# Nanobody edits against a protein-glutamate methylesterase

The target is a protein-glutamate methylesterase from Bacillaceae.

Target sequence: MLNDLPGNLNAPILIVQHMPAGFTKSLASRLNGLSSLSVKEAEDGDILKNGTAYIAPGGFHLTAARSGRDLVIHLDESPPRNGHRPSVDVMFESVGEIKEIRKIAVIMTGMGADGRNGLVAMKKSGEVKAIAESKESSIVFGMPRAVIESGLADEVQNIERIAESILKYV

Starting nanobody, numbered sequentially rather than by an antibody scheme: QVQLVETGGGLVQPGGSLKLSCAASGSFVRFDIYGWYRQAPGKQRELVATMSRDDRKLSEDSVKGRFTISRDNAKNTVYLQMNSLKPEDTAVYYCNAWVFRELGGEYWGQGTQVTVSS

The two are predicted to dock like this:
């Protein structure tokens, strides 16, 4: 999916995976080598740039907020949400509070339902396009199922088609 | 499809030992992180131990010196050797693994019950 997006993408990407502390920098480095996008582990205070993907470090929640004309990443160690730090719900809720931007929420394979409640919050706060991974391509059909069964998904796509769907809305 | 299957759980007396195994079906998958988690009744799932493909190991403080993660690449299997077991180690133990070639490359097993009771 990420490797299918162009390096000149006219949007930044924020990524949460439920990965243990100490491994997210290695993940970012590997994906940066495979992708046309710039991929990095997020740092507190990072200013979001088009064509860059920011991976939440294991052990920290990742949020984004507007600061002047910029969107800025904040990292914190507030308590786990749904048993996770980082949590998709925390990230989605923060993005939902940002006004006057287009939002694309992507929910892929994962155990549990993290992301569902954050997506509810995003949709209450404004317009967002939600893309959920299909059962057919999911390794663990938990997080996408929670979104789909709640009626929150605007599209349901196999993993190989998600990049194409993202590009429709960017 | 790649599946993770845990074995080796059971009932054991305090001070005893168990060795958990986690085998991956579909041996064409190479994992970058292996992990063991546990979930006790009424508690959230917690990390127990992890190791990288390069054999870097981390364990939670509560199990250090008692539990050892290891693997056998030829069998595509990861192990958790549990020694000096205590009643508070009673939980369902889950195998977890990651592949770094894609987002969402996390795999989970179904869990195996470990009960430590006199």
């Amino acid at each position: 999916m990420l490797n299918d997006l162009p390096g000149n993408l006219n949007a930044p990407i924020l990524i949460v995976q439920h990965m243990p502390a100490g491994f997210t920098k290695s993940l970012a480095s590997r994906l940066n080598g495979l992708s046309s996008l710039s991929v990095k582990e997020a740092e507190d205070g990072d200013i979001l740039k088009n064509g860059t993907a920011y991976i939440a470090p294991g052990g920290f929640h990742l949020t984004a907020a507007r600061s002047g004309r910029d969107l800025v990443i904040h990292l914190d160690e507030s308590p786990p949400r749904n048993g996770h730090r980082p949590s998709v719900d925390v990230m989605f809720e923060s993005v939902g509070e940002i006004k006057e931007i287009r939002k694309i929420a992507v929910i892929m394979t994962g155990m549990g339902a993290d992301g569902r409640n954050g997506l509810v919050a995003m949709k209450k706060s404004g317009e967002v396009k939600a893309i959920a991974e299909s059962k057919e391509s999911s390794i663990v059909f938990g997080m996408p199922r929670a979104v789909i069964e709640s009626g929150l998904a605007d599209e349901v796509q196999n993993i190989e088609r998600i990049a194409e769907s993202i590009l429709k809305y960017v | 499809q790649v599946q993770l299957v845990e074995t080796g759980g059971g009932l054991v007396q305090p001070g005893g030992s168990l060795k958990l195994s986690c085998a991956a079906s579909g041996s064409f998958v190479r994992f970058d992180i292996y992990g063991w988690y546990r979930q006790a009744p009424g508690k959230q799932r917690e990390l127990v131990a992890t190791m990288s493909r390069d054999d870097r190991k981390l364990s939670e403080d509560s199990v250090k010196g008692r539990f050892t993660i290891s693997r056998d690449n030829a069998k595509n299997t990861v192990y958790l050797q549990m020694n000096s077991l205590k009643p508070e180690d009673t939980a369902v133990y889950y195998c977890n693994a990651w592949v770094f070639r894609e987002l969402g490359g996390e795999y989970w097993g179904q869990g195996t019950q470990v009960t430590v009771s006199s």

All structures and binding changes are computed by a model that assesses predicted interfaces; none is measured.

## Variant 1

The binder's CDR3 takes Phe100 to Leu, Gly105 to Tyr and Tyr107 to His. Phe100 rests against target Met19, Ser26, Leu27 and Arg30, while Tyr107 covers target Ile139 and Gly105 grazes it.

Given these edits, the model expects greatly diminished binding, so the starting design remains the current lead. No reliable bound arrangement emerges, leaving no contacts to explain the drop.

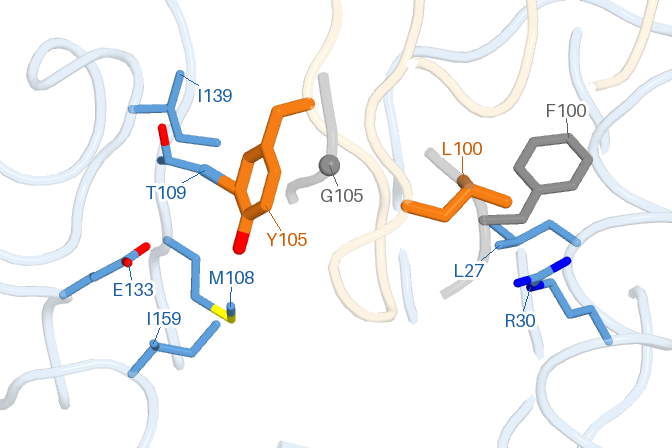
Phe100 to Leu and Gly105 to Tyr, old side chains gray and new ones orange, with target residues including Leu27, Arg30 and Ile139 in blue. The close-ups each come from a single predicted structure, whose polar contacts are dashed; the text counts only contacts that most of the models share.

## Variant 2

The binder edit is Glu102 to Arg, in CDR3. The glutamate only brushes target Leu31.

Should the binder carry this edit, its predicted affinity rises sharply, and the variant becomes the current lead. Arg102 lies against target Ile139. Its longer chain may reach this nonpolar surface more easily, and the charge reversal may also contribute.

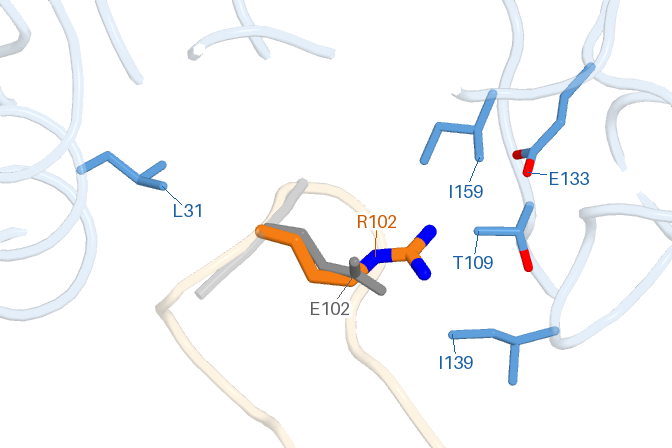
Glu102 to Arg, with target Leu31, Glu133 and Ile139.

## Variant 3

Binder Arg101 goes to Lys and Gly105 to Leu. Arg101 lightly touches target Arg30, Leu31 and Leu34, and Gly105 skims target Gln17 and Ile139.

With both in place, modelled binding is far weaker than for the current lead, and neither is kept. Lys101 loses target Arg30, Leu105 presses on target Ile139, and binder Leu103 trades target Leu31 for Met108. Added bulk at the flexible glycine may displace the loop, though neither edit is isolated.

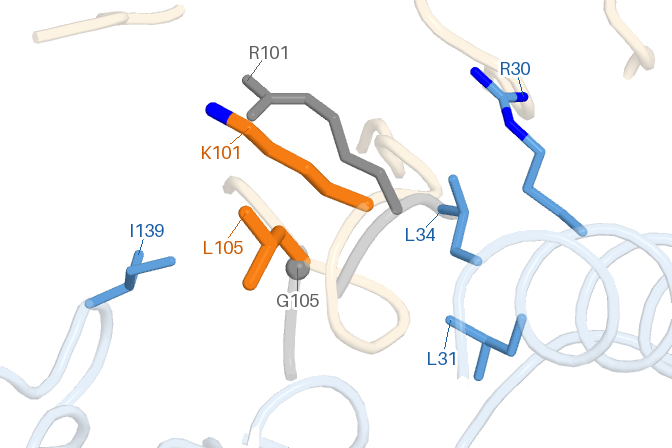
Arg101 to Lys and Gly105 to Leu, with target Arg30, Leu31, Leu34 and Ile139.

## Variant 4

The binder takes Ile33 to Leu, Val99 to Asp and Leu103 to Ile. Ile33, in CDR1, contacts target Met19 and Phe23. In CDR3, Val99 has no steady partner, and Leu103 sits among target Leu2, Ile15, Gln17 and Leu31.

Following these edits, the complex is predicted to be more stable, and all three enter the current lead. Ile103 keeps the same partners, Asp99 has none, and Leu33 retains only Phe23. Binder Leu47 and Thr50 gain contact with target Pro20, and binder Arg56 with target Phe23. A better fit around that target loop may explain the gain.

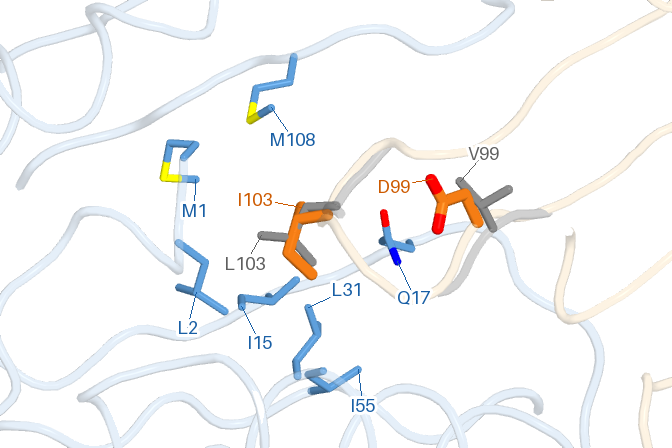
Leu103 to Ile and Val99 to Asp, with target Leu2, Ile15, Gln17 and Leu31.

## Variant 5

The binder edits are Tyr34 to Met, Arg56 to Ile and Trp98 to Tyr. Tyr34 makes no lasting target contact. Arg56, in CDR2, leans on target Phe23 and hydrogen-bonds to Ser26 and the Gly22 backbone. Trp98, in CDR3, spans target Gln17, His18 and Met19.

As a variant of the current lead, this is a weaker predicted binder and is dropped. Tyr98 contacts target Met19 and Pro20 and hydrogen-bonds to the His18 backbone, while Ile56 hardly reaches Phe23. Binder Arg53 also nears the like-charged target Arg30. Losing the hydrogen bonds of Arg56 is one plausible cost.

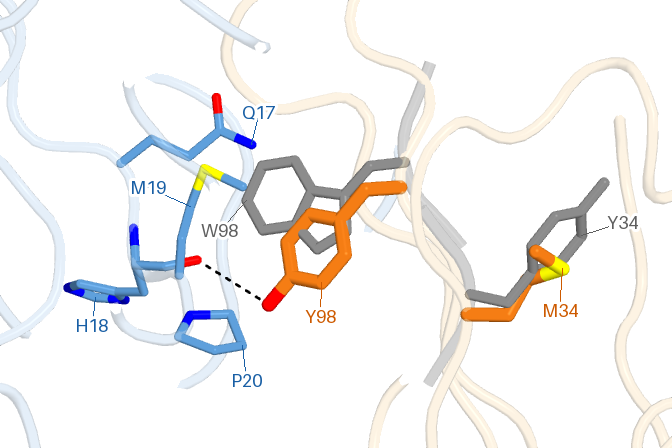
Trp98 to Tyr and Tyr34 to Met, with target Gln17 through Pro20.

## Variant 6

Binder Leu33 goes to Gln, Phe100 to Trp and Arg102 to Asn. Leu33 touches target Phe23, and Phe100 contacts target Met19 and the helix bearing Leu27. Arg102 now only grazes target Leu31, Thr109, Ile139 and Ile159.

Given these edits, the model expects much poorer binding, and the current lead stands. The binder cannot be placed with confidence. A polar group beside Phe23 or an oversized ring against the helix could be responsible, but both are conjecture.

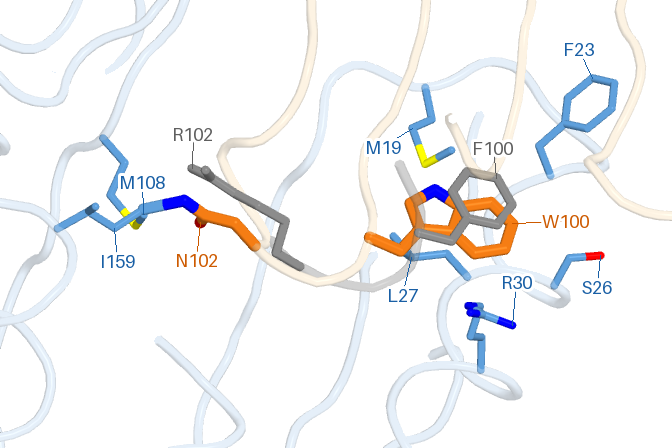
Phe100 to Trp and Arg102 to Asn, with target Met19, Phe23, Leu27 and Arg30.

## Variant 7

The binder takes Leu58 to Ala in CDR2 and Glu106 to Gln in CDR3. Leu58 lies against target Phe23, and Glu106 brushes target Ile139.

Should the binder carry both, its computed affinity falls, so they are set aside. Gln106 skims target His18 and Ile139. Ala58 has no steady contact, and binder Arg56 also stops packing against target Phe23, suggesting that this ring is left too exposed.

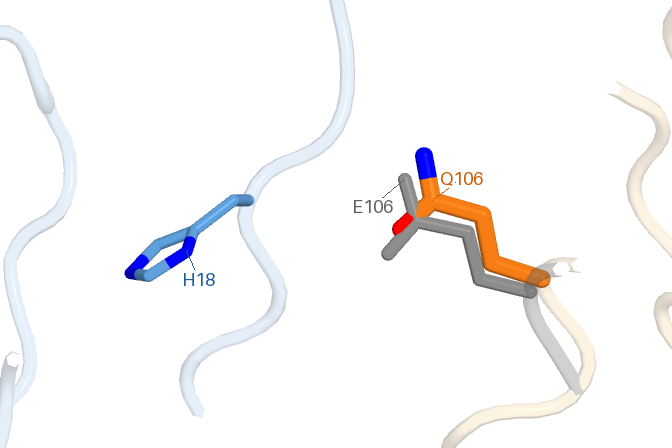
Glu106 to Gln, with target His18.

## Variant 8

Binder Trp98 goes to Tyr on its own. The tryptophan covers target Gln17, His18 and Met19.

With tyrosine in place, predicted binding is about the same as for the current lead, which keeps Trp98. Tyr98 hydrogen-bonds to the target His18 backbone and meets Met19 and Pro20, while binder Ile103 loses target Leu2 and Gln17. These changes may cancel, which points to the other edits as the likelier trouble in variant 5.

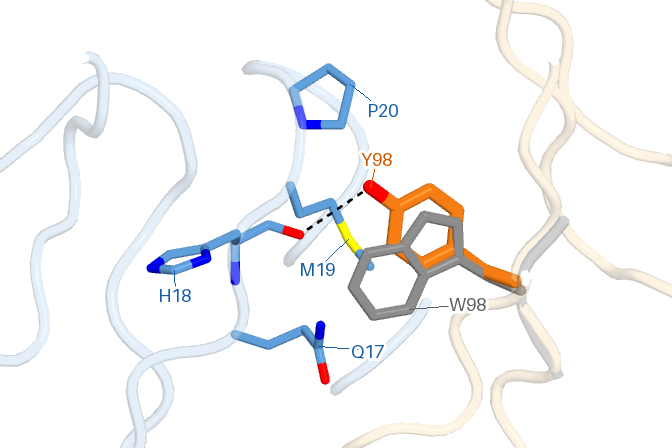
Trp98 to Tyr, with target Gln17, His18, Met19 and Pro20.

## Variant 9

The binder's CDR1 takes Arg30 to Ile and Tyr34 to Met. Neither old residue consistently touches the target.

Following these edits, the modelled complex is more stable, and both join the current lead. The contacts do not explain why: neither new residue engages the target, and binder Arg53 approaches target Arg30, normally an unfavorable pairing. Since Met34 is tolerated here, Arg56 to Ile becomes the main suspect in variant 5.

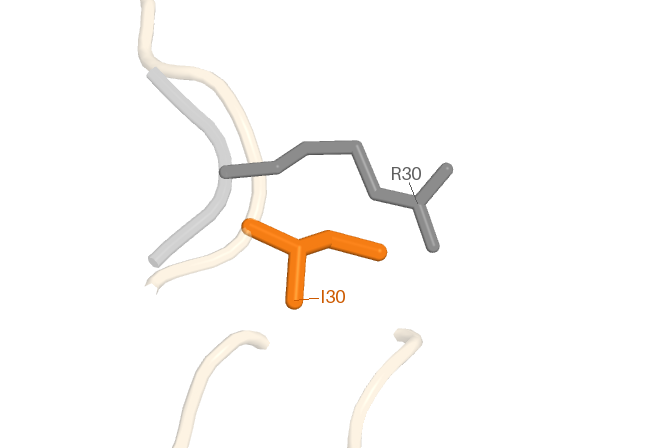
Binder Arg30 to Ile, with no target residue near enough to draw.

## Variant 10

The binder edit is Lys57 to Ile, in CDR2. The lysine makes glancing contact with target Phe23.

This variant is predicted to bind about as well as the current lead, which keeps Lys57. Ile57 has no steady partner, and binder Arg101 loses its backbone hydrogen bond to target Asn3. Position 57 probably contributes little.

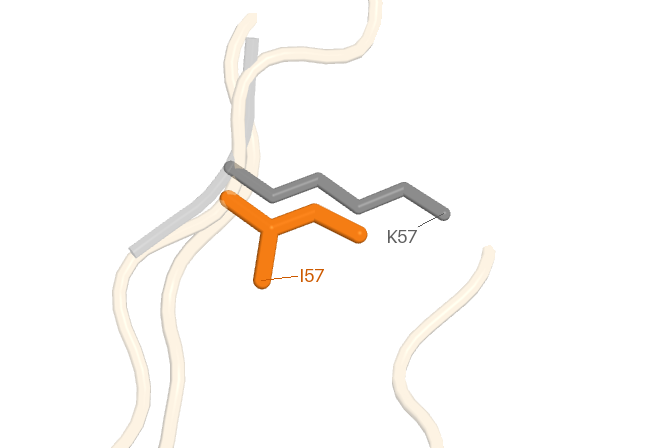
Lys57 to Ile, with no target residue near enough to draw.

## Variant 11

Binder Arg56 goes to Tyr and Tyr107 to Phe. Arg56 engages target Gly22, Phe23 and Ser26, and Tyr107 rests on target Ile139.

Given this pair, the model expects greatly diminished binding, and neither is kept. Tyr56 still meets Phe23 and Phe107 still meets Ile139, but the hydrogen bonds to target Gly22, Ser26 and Asn3 disappear. As with isoleucine, packing at position 56 seems unable to replace arginine's polar contacts, though Phe107 may share the blame.

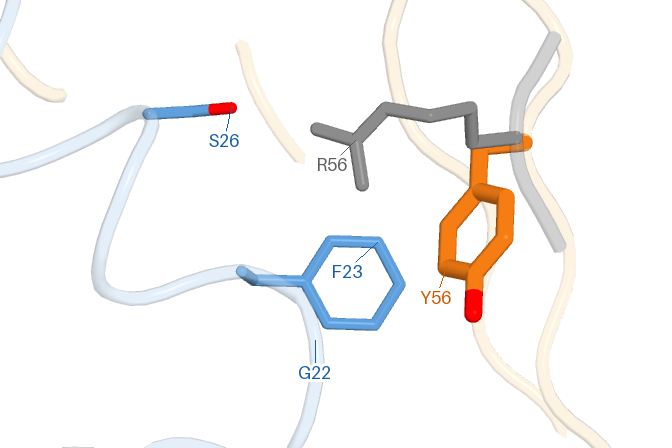
Arg56 to Tyr, with target Gly22, Phe23 and Ser26.

## Variant 12

The binder takes Arg56 to Lys, Leu58 to Tyr and Arg102 to Lys. Arg56 and Leu58 both contact target Phe23, with Arg56 also bonding to Gly22 and Ser26. Arg102 loosely touches several target residues, including Met108 and Ile139.

Should the binder carry all three, its predicted affinity falls, so the current lead stays. Lys56 and Tyr58 retain Phe23, and Lys102 makes only light contacts. Lys56 keeps the Gly22 bond but misses Ser26, perhaps because one amine cannot bridge the sites as arginine's broad guanidinium does.

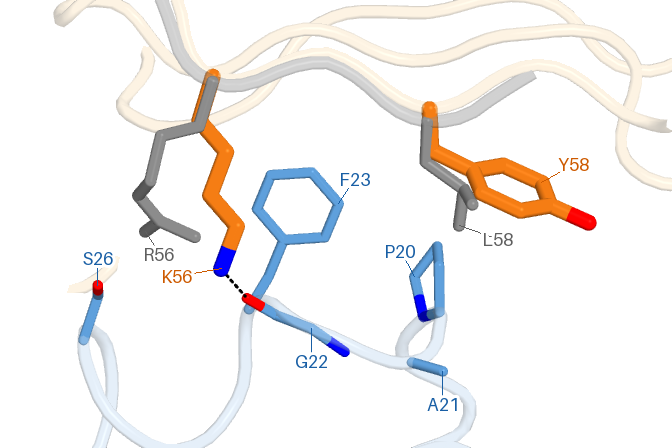
Arg56 to Lys and Leu58 to Tyr, with target Gly22, Phe23 and Ser26.

## Variant 13

The binder edits are Leu58 to Glu and Glu106 to Gln. Leu58 sits against target Phe23, and Glu106 grazes target His18 and Ile139.

With these in place, computed binding is far weaker than for the current lead, and both are dropped. Glu58 scarcely reaches Phe23, and Gln106 brushes only Ile139. A carboxylate probably suits the aromatic ring poorly, although Gln106 could also matter.

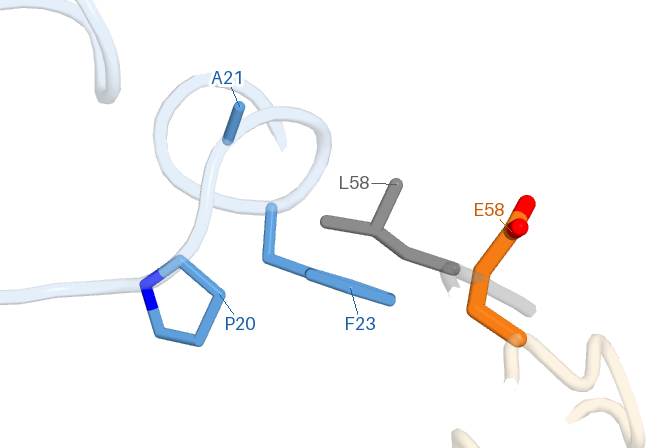
Leu58 to Glu, with target Pro20, Ala21 and Phe23.

## Variant 14

Binder Phe100 goes to Trp, Ile103 to Tyr and Tyr107 to Trp. Phe100 contacts target Met19 and the Leu27 helix, Ile103 nestles among target Leu2, Ile15, Gln17 and Leu31, and Tyr107 covers target Ile139.

Following these edits, the complex is predicted to be far less stable, and the current lead is unchanged. The model finds no dependable binding arrangement. All three side chains grow, so crowding is plausible but unconfirmed.

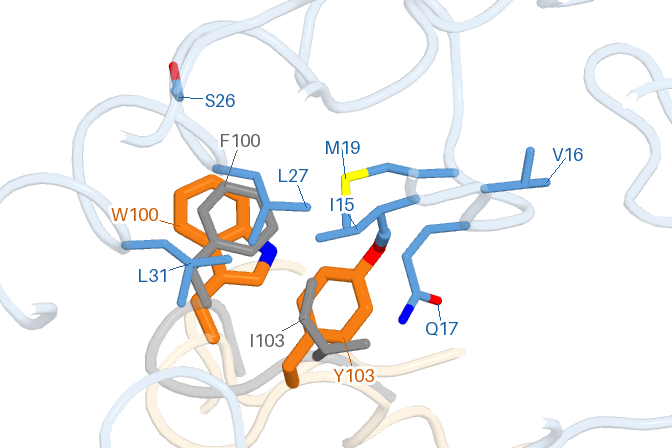
Phe100 to Trp and Ile103 to Tyr, with target Ile15, Gln17, Met19, Leu27 and Leu31.

## Variant 15

The binder takes Leu58 to Glu, Trp98 to Leu and Glu106 to Gln. Leu58 contacts target Phe23, Trp98 spans target Gln17 through Met19, and Glu106 skims target His18 and Ile139.

As a variant of the current lead, this is a weaker predicted binder and is not kept. Leu98 retains only Met19, Glu58 packs against Phe23, and Gln106 hydrogen-bonds to the His18 backbone. The latter two contacts may explain why the loss is milder than in variant 13.

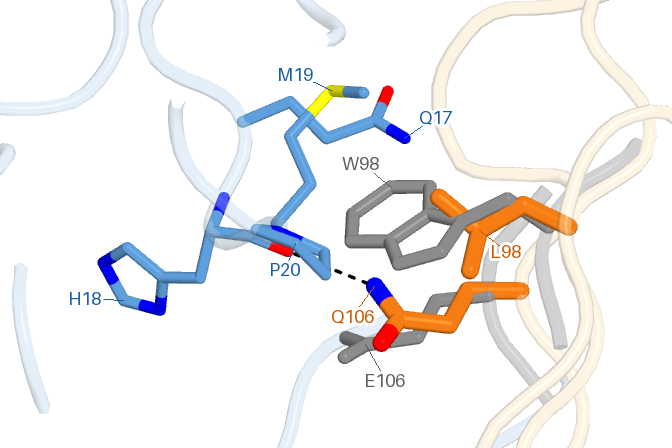
Trp98 to Leu and Glu106 to Gln, with target Gln17 through Pro20.

## The final design and what the target wants

Variant 9 is the best overall, with far stronger predicted binding than the start. It carries Arg30 to Ile, Ile33 to Leu, Tyr34 to Met, Val99 to Asp, Glu102 to Arg and Leu103 to Ile.

Final sequence: QVQLVETGGGLVQPGGSLKLSCAASGSFVIFDLMGWYRQAPGKQRELVATMSRDDRKLSEDSVKGRFTISRDNAKNTVYLQMNSLKPEDTAVYYCNAWDFRRIGGEYWGQGTQVTVSS

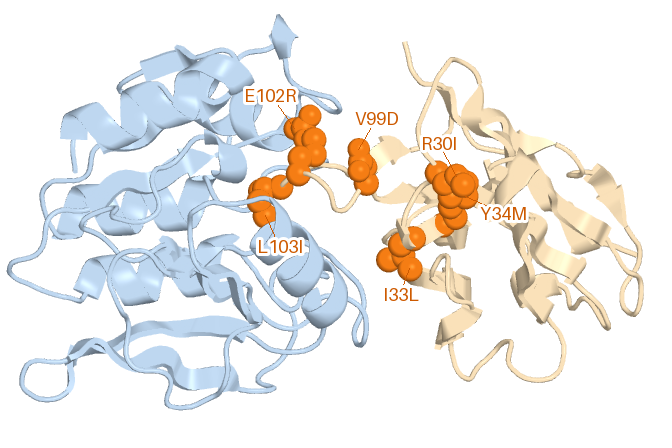
The final complex, target pale blue and binder pale orange, with side chains that differ from the start as orange spheres.

The predictions favor nonpolar cover for target Phe23 from binder Leu33 and Leu58, with Arg56 bridging target Gly22 and Ser26. In CDR3, they favor Trp or Tyr at 98 against target Met19, Phe100 against the Leu27 helix, an aliphatic residue at 103 near target Ile15 and Leu31, and Tyr107 over target Ile139. Arginine in place of glutamate at 102 is the only gain traced to a single edit.

The predictions disfavor variants that replace binder Arg56 or Phe100, put a small or charged residue at 58, or add bulk at 103 or 105. These warnings all rest on combined edits, so the cost of each remains an inference.